Redesigning a nanobody against a TfoX C-terminal domain-containing protein

The target is a TfoX C-terminal domain-containing protein from Oceanospirillaceae: MVAISSLKNLGEKSAEQLLTVGIKSAEELRQVGAVEAYVLLKRHYQKGISLNFLYAMEAGLRNIHWQDITIDEKLVLQTQVEALMEIYQNYDKL

The starting nanobody, numbered sequentially along the chain, is: DVQLVESGGGLVNPGGSLRLSCAASGRTSSIIIMGWFRQAPGKEREFVVAIRRVGKPKDAVSLEGRFTISRDNAKNTVYLQINSLRPEDTAVYYCASISVSLSRSNPDVDVSYYWGQGTLVTVSS

Predicted structure:
Amino acid sequence: MVAISSLKNLGEKSAEQLLTVGIKSAEELRQVGAVEAYVLLKRHYQKGISLNFLYAMEAGLRNIHWQDITIDEKLVLQTQVEALMEIYQNYDKL
Amino acid sequence: DVQLVESGGGLVNPGGSLRLSCAASGRTSSIIIMGWFRQAPGKEREFVVAIRRVGKPKDAVSLEGRFTISRDNAKNTVYLQINSLRPEDTAVYYCASISVSLSRSNPDVDVSYYWGQGTLVTVSS
């Protein structure tokens, strides 16, 4: 099991927050992906989860610095977040 | 694409228990949610319980916690444990899943819904 805090751009606070939504390791974060992980975090915390966390997770999974995520890639990620957020809102209504 | 196959249905006595299985195959890495629905004769299909691939299960409030979902990610399988069975639990039980495909270059999210063929649970009266 590889710790989330061992990934580039992510630290122990990030690992603690991801644990609260059920993501326990770097392997699980890679399976889930940054977009879904961010959606789970935003839904759990309601506030205090910034888009920089989304970019940090994506960059960490790619082993690059979070500032190297391009503007076009940020737009793609944000749009995917909105779509997946709607899916989970529908899941909540079950 | 994803294929879902349920098994484990059958005839049970009231108060008994039964475990259903749903094995997923195909593009299973795209699956974000799996769950169970049921349809009793003459009634609309209704939600029973679901689980995200990561996170805690969500169940229908009216089922009083008698239905428990669990998952085995290594086998791409979810299980439905049904306890304290009642005649009104008689239904065809369907496994369902939601898959999401994400592209680094395409903002559109490809969402797909899959259903199994169902497995019949009959609770004698």

Nothing here has been measured, and every structure and binding outcome is a computed prediction.

The first trial changes binder isoleucine 33 to tyrosine, lysine 58 to isoleucine and serine 103 to phenylalanine, and this mutant should bind far less avidly than the start. Originally, Ile33 rests against target Tyr88 and Tyr91, Lys58 lies along target Tyr91 and Asp92, and the Ser103 backbone hydrogen-bonds to target Gln80. The mutant cannot be placed reliably, so no single change can be blamed. The start remains the working design.

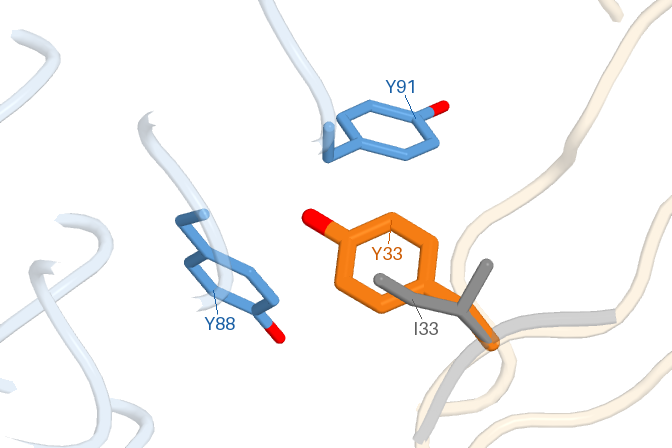
Isoleucine 33 to tyrosine, overlaid on the earlier pose, with the old side chain gray, the new one orange, and target Tyr88 and Tyr91 blue. In every panel, a dashed line is a polar contact in that particular model; the description keeps to bonds found in a majority of the models.

Changing leucine 102 to histidine likely disfavors complex formation. This CDR3 leucine sits against target Val35 and Gln80, and with histidine the binding geometry becomes uncertain. A polar ring is probably a poor partner for the valine.

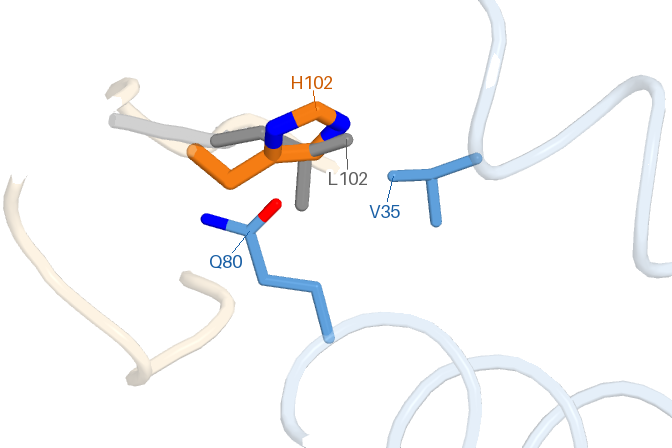
Leucine 102 to histidine, beside target Val35 and Gln80.

The prediction for valine 109 to threonine places it below the working design. Val109, also in CDR3, meets target Gln80 and Ala83. Threonine has nearly the same shape, so the cost may lie in burying a hydroxyl, although there is no dependable model of the mutant complex to check.

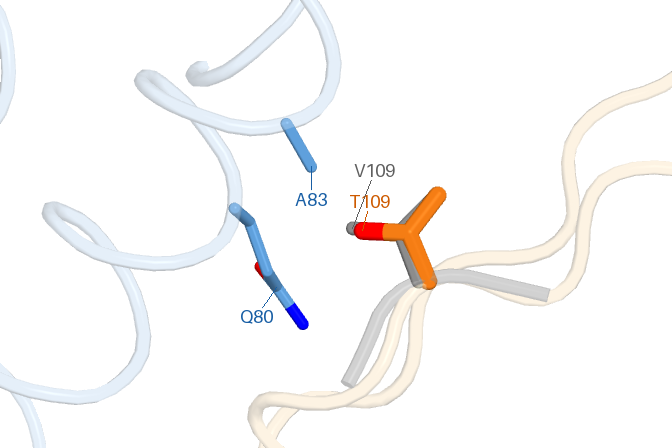
Valine 109 to threonine, with target Gln80 and Ala83.

Once serine 103 is changed to proline, the nanobody is expected to become a weaker binder. The backbone hydrogen bond to target Gln80 survives, but binder Val111 comes away from target Ile87. Proline may restrict CDR3 in a way that is felt further along the loop.

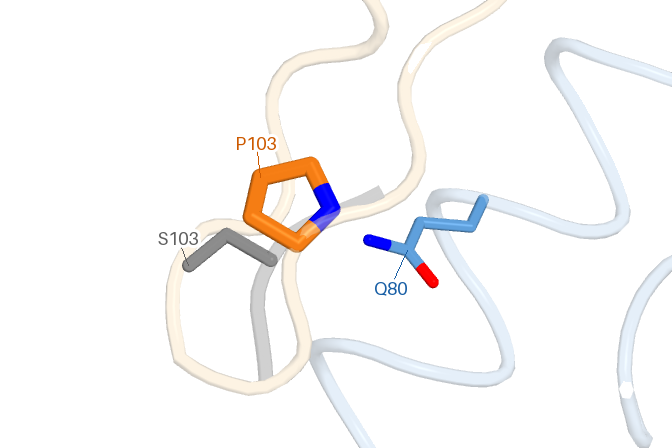
Serine 103 to proline, next to target Gln80.

The arginine 52 to proline mutant should bind much more avidly than the working design. In CDR2, Arg52 lies against target Leu40, Tyr88 and Tyr91, but brings its positive charge near target Arg43. Proline keeps only the Tyr91 contact, while the backbones of binder Ala50 and Lys58 gain hydrogen bonds to that tyrosine. Relief of repulsion and a better-set loop could both contribute. This change is carried forward.

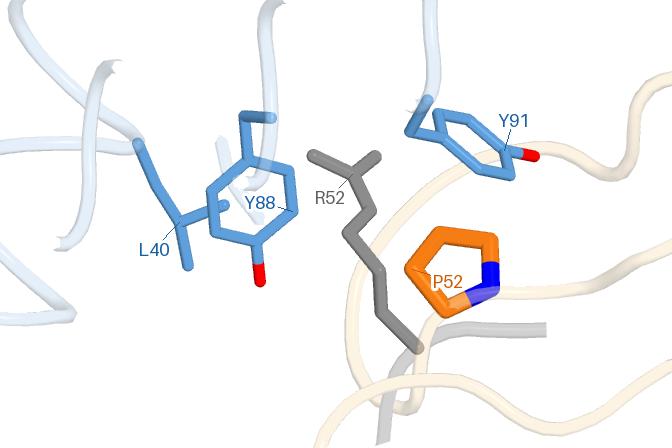
Arginine 52 to proline, among target Leu40, Tyr88 and Tyr91.

Changing proline 57 to serine likely leaves complex formation about the same. Pro57 only grazes target Tyr91, and serine has no lasting partner. Elsewhere in CDR2, Lys56 and Lys58 lose their bonds to that tyrosine, while Pro52, Val54 and Gly55 pick up target Tyr88, Val32 and Val21, respectively. The exchanges seem to cancel, and the working design keeps its proline.

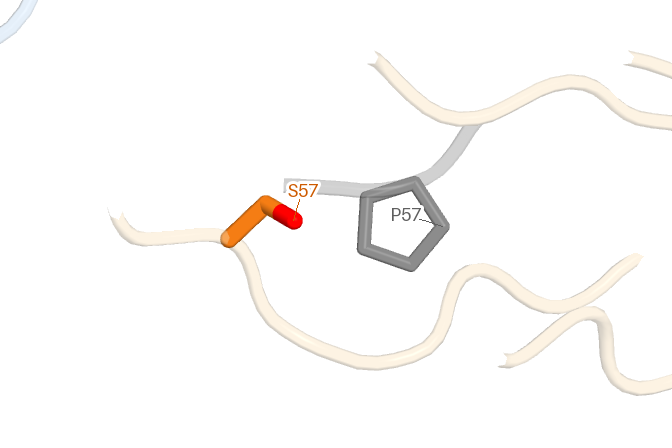
Proline 57 to serine, with the old binder overlaid on the new pose and no target residue close enough to draw.

Modelling methionine 34 to threonine places it above the working design. Neither side chain at this CDR1 position engages the target consistently, yet binder Val54 now reaches target Gly22 and binder Val109 reaches target Leu84. The effect is presumably indirect, perhaps through how the loops sit on the nanobody core. Thr34 joins Pro52 in the working design.

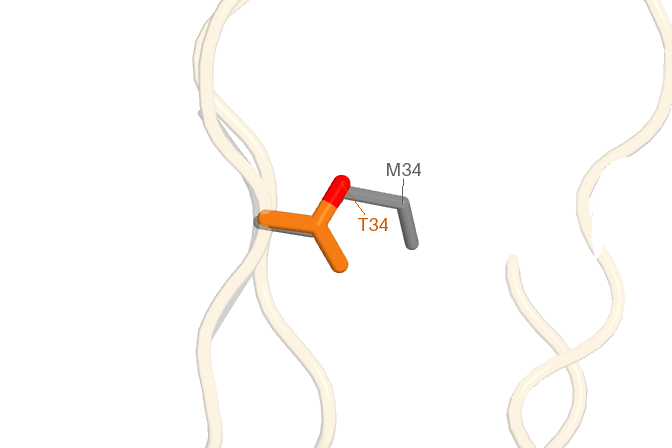
Methionine 34 to threonine, with no target residue near enough to show.

With lysine 56 changed to arginine, serine 103 to aspartate and asparagine 106 to serine, the nanobody is predicted to become a much weaker binder. Both CDR3 positions keep their backbone bonds to target Gln80. In CDR2, however, residues 56 and 58 lose theirs to target Tyr91, and new contacts with target Tyr88, Val32 and Val21 apparently do not compensate. This trial cannot divide the cost among the changes.

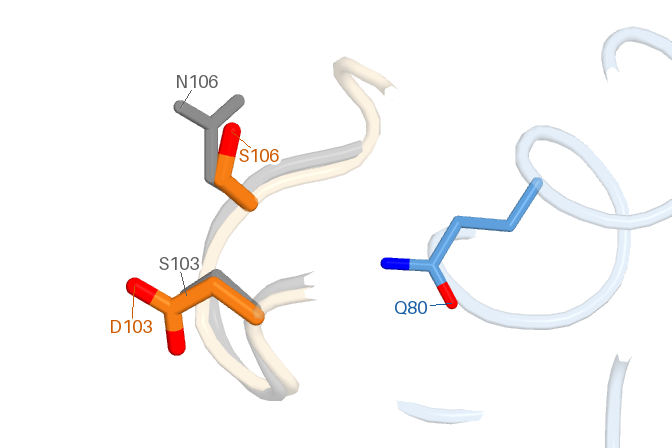
Serine 103 to aspartate and asparagine 106 to serine, with target Gln80.

On its own, the lysine 56 to arginine mutant should bind less avidly than the working design. The backbone bond from residue 56 to target Tyr91 disappears, and binder Ala50 and Pro52 also lose interactions with that ring, although binder Ile32 and Ile33 gain target Tyr88. Since the charge is conserved, a shift in how the loop sits seems the likelier cause.

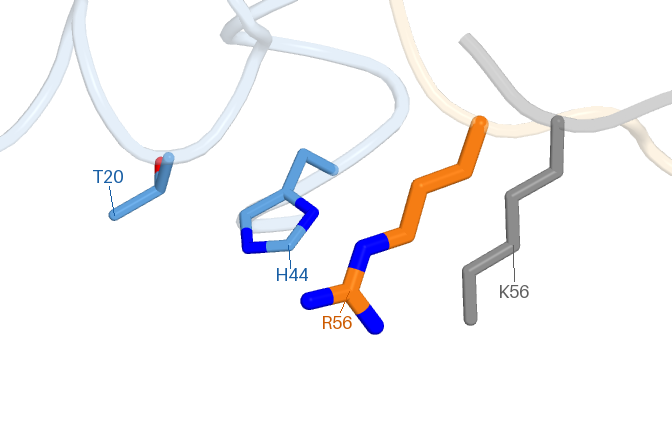
Lysine 56 to arginine, with target Thr20 and His44.

Changing valine 54 to lysine, leucine 102 to glycine and proline 107 to alanine likely disfavors complex formation strongly. Beforehand, Val54 contacts target Gly22 and Leu40, Leu102 covers target Val35 and Gln80, and Pro107 meets target Val76 and Thr79. No trustworthy arrangement emerges afterwards. Adding charge at one nonpolar contact while trimming the others is plausibly too much to tolerate.

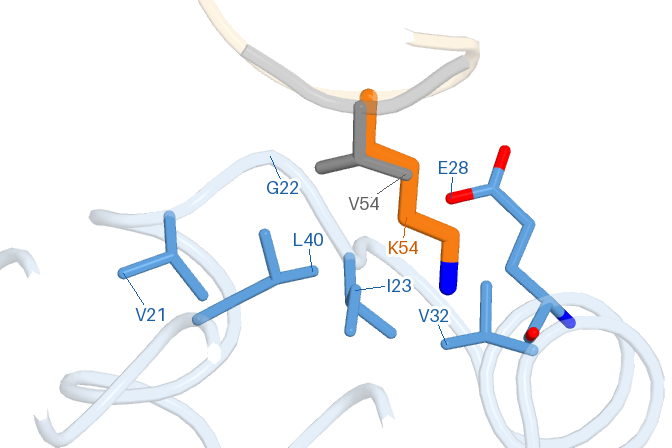
Valine 54 to lysine, overlaid on the earlier pose near target Gly22, Ile23, Val32 and Leu40.

The calculation for glycine 55 to isoleucine, lysine 56 to arginine and proline 57 to serine puts the combination above the working design. The new residues do little directly: Ile55 brushes target Val21, and Arg56 and Ser57 hold no persistent contact. Instead the interface shifts, with binder Ile32 and Ile33 settling on target Tyr88 and the Ile32 backbone bonding to it, at the expense of some contacts with target Tyr91 and Leu94. Arg56 alone is unfavorable and Ser57 is neutral in an earlier background, so the gain may come from Ile55 or from the combination. All three are carried forward.

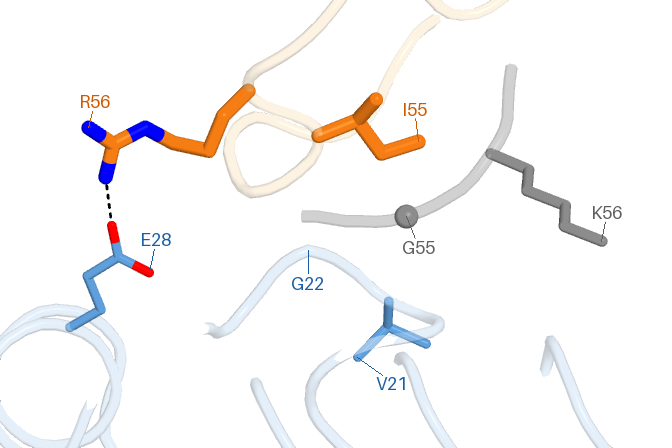
Lysine 56 to arginine and glycine 55 to isoleucine near target Val21, Gly22 and Glu28, with the old binder overlaid on the new pose.

Once serine 103 is changed to arginine, the nanobody is expected to bind neither more tightly nor more weakly. The bond to target Gln80 comes from the backbone and persists, and the longer side chain finds no new partner. The working design keeps serine.

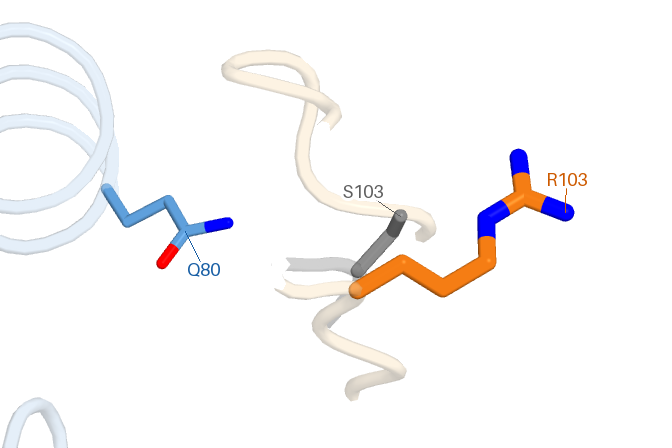
Serine 103 to arginine, beside target Gln80.

The mutant combining valine 54 to isoleucine, arginine 104 to tryptophan and valine 109 to tyrosine should bind far less avidly than the working design. Ile54 keeps target Ile23 and Leu40 and adds Val32. Trp104 removes a positive charge near target Arg62, but gives up the packing there and only skims target Gln80. Tyr109 retains target Ala83 while losing Gln80 and Leu84, and binder Pro107 leaves target Thr79. The aromatic rings may be too bulky for CDR3 to sit closely, though neither is tested alone.

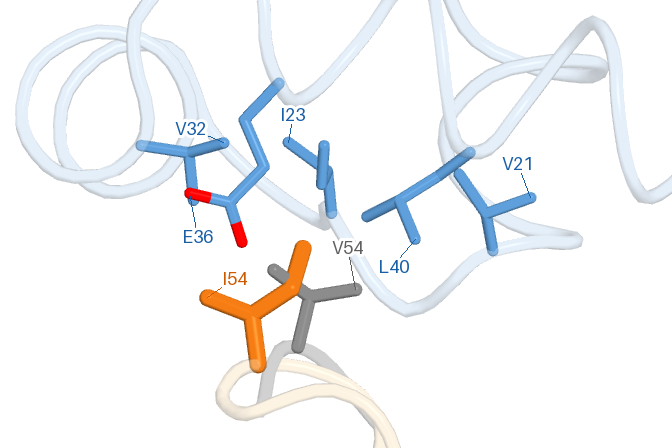
Valine 54 to isoleucine, with target Val21, Ile23, Val32, Glu36 and Leu40.

Changing threonine 34 to serine, arginine 56 to glycine and asparagine 106 to serine likely makes complex formation much less favorable. Ser34 loses a glancing contact with target Tyr91, Gly56 lightly meets target Thr20 to Gly22, and Ser106 keeps the backbone bond to target Gln80. The more telling losses may be elsewhere: the backbone bonds from binder Ile32 and Gly35 to target Tyr88 and Tyr91, and the packing of binder Phe37 against the latter. A new salt bridge from binder Arg104 to target Glu58 does not rescue the design.

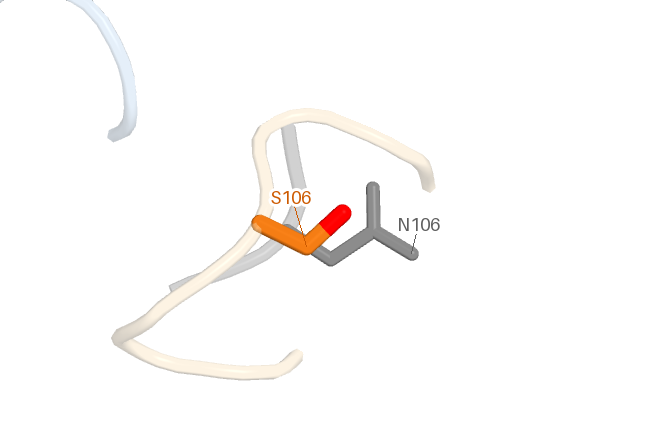
Asparagine 106 to serine, with no target residue within drawing range.

Evaluating isoleucine 98 to tyrosine computationally places it far below the working design. Both side chains at this CDR3 position contact target Ile87, Tyr91 and Leu94, and tyrosine even adds a hydrogen bond to the Tyr91 backbone. But binder Ile32 lets go of target Tyr88, and binder Gly35 loses its bond to target Tyr91. The larger ring probably pushes the neighboring interface out of register.

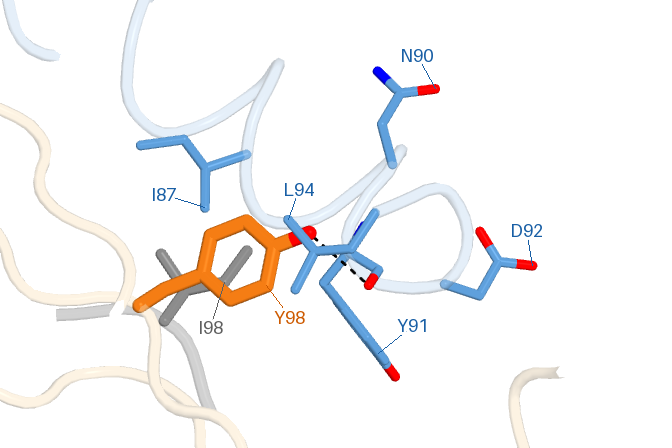
Isoleucine 98 to tyrosine, among target Ile87, Asn90, Tyr91, Asp92 and Leu94.

With threonine 34 changed to isoleucine, asparagine 106 to isoleucine and proline 107 to leucine, the nanobody is predicted to become a far weaker binder. Residue 34 still only grazes target Tyr91, and residue 106 keeps its backbone bond to target Gln80. Leu107 stays on target Val76 but trades Thr79 for Leu75, and CDR3 even gains contacts with target Leu84 and Glu58. These contacts do not explain so large a drop.

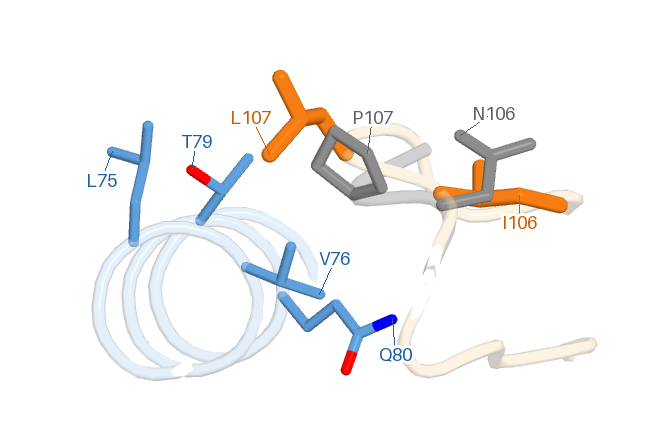
Proline 107 to leucine and asparagine 106 to isoleucine, with target Leu75, Val76, Thr79 and Gln80.

The best design overall comes from the eleventh trial and is predicted to bind far better than the start. It carries methionine 34 to threonine, arginine 52 to proline, glycine 55 to isoleucine, lysine 56 to arginine and proline 57 to serine.

Its sequence is: DVQLVESGGGLVNPGGSLRLSCAASGRTSSIIITGWFRQAPGKEREFVVAIPRVIRSKDAVSLEGRFTISRDNAKNTVYLQINSLRPEDTAVYYCASISVSLSRSNPDVDVSYYWGQGTLVTVSS

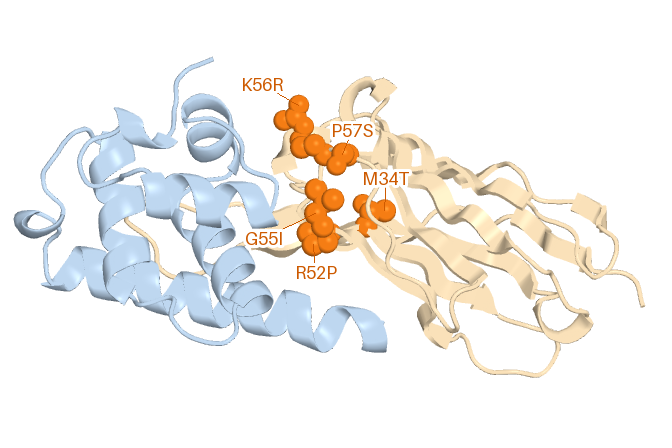
The whole final complex, with the target pale blue, the binder pale orange and the side chains that differ from the start as orange spheres.

The predictions favor a largely nonpolar binder surface running along the target helix from Val76 to Asp92 and on to Leu94. Target Tyr88 and Tyr91 are central, held by binder Ile32, Ile33, Phe37, Phe47, Pro52 and Ile98 and by hydrogen bonds from the binder backbone. In CDR3 the models prefer aliphatic side chains, with isoleucine at 98, leucine at 102 and valine at 109. Target Gln80 bonds to the binder backbone at 103 and 106, and position 103 accepts serine or arginine but fares worse with proline. In CDR2, proline is strongly preferred to arginine at 52, while the retained Val54 covers target Ile23 and Leu40, and Arg53, never varied, pairs with target Glu36.

Binder positions with little direct contact matter too, with threonine favored at 34 and isoleucine, arginine and serine favored as a set at 55 to 57. The predictions argue against positive charge near target Arg43, polar replacements at binder 102 and 109, and a bulky ring at binder 98, where an added hydrogen bond comes with a poorer fit around the target's tyrosines.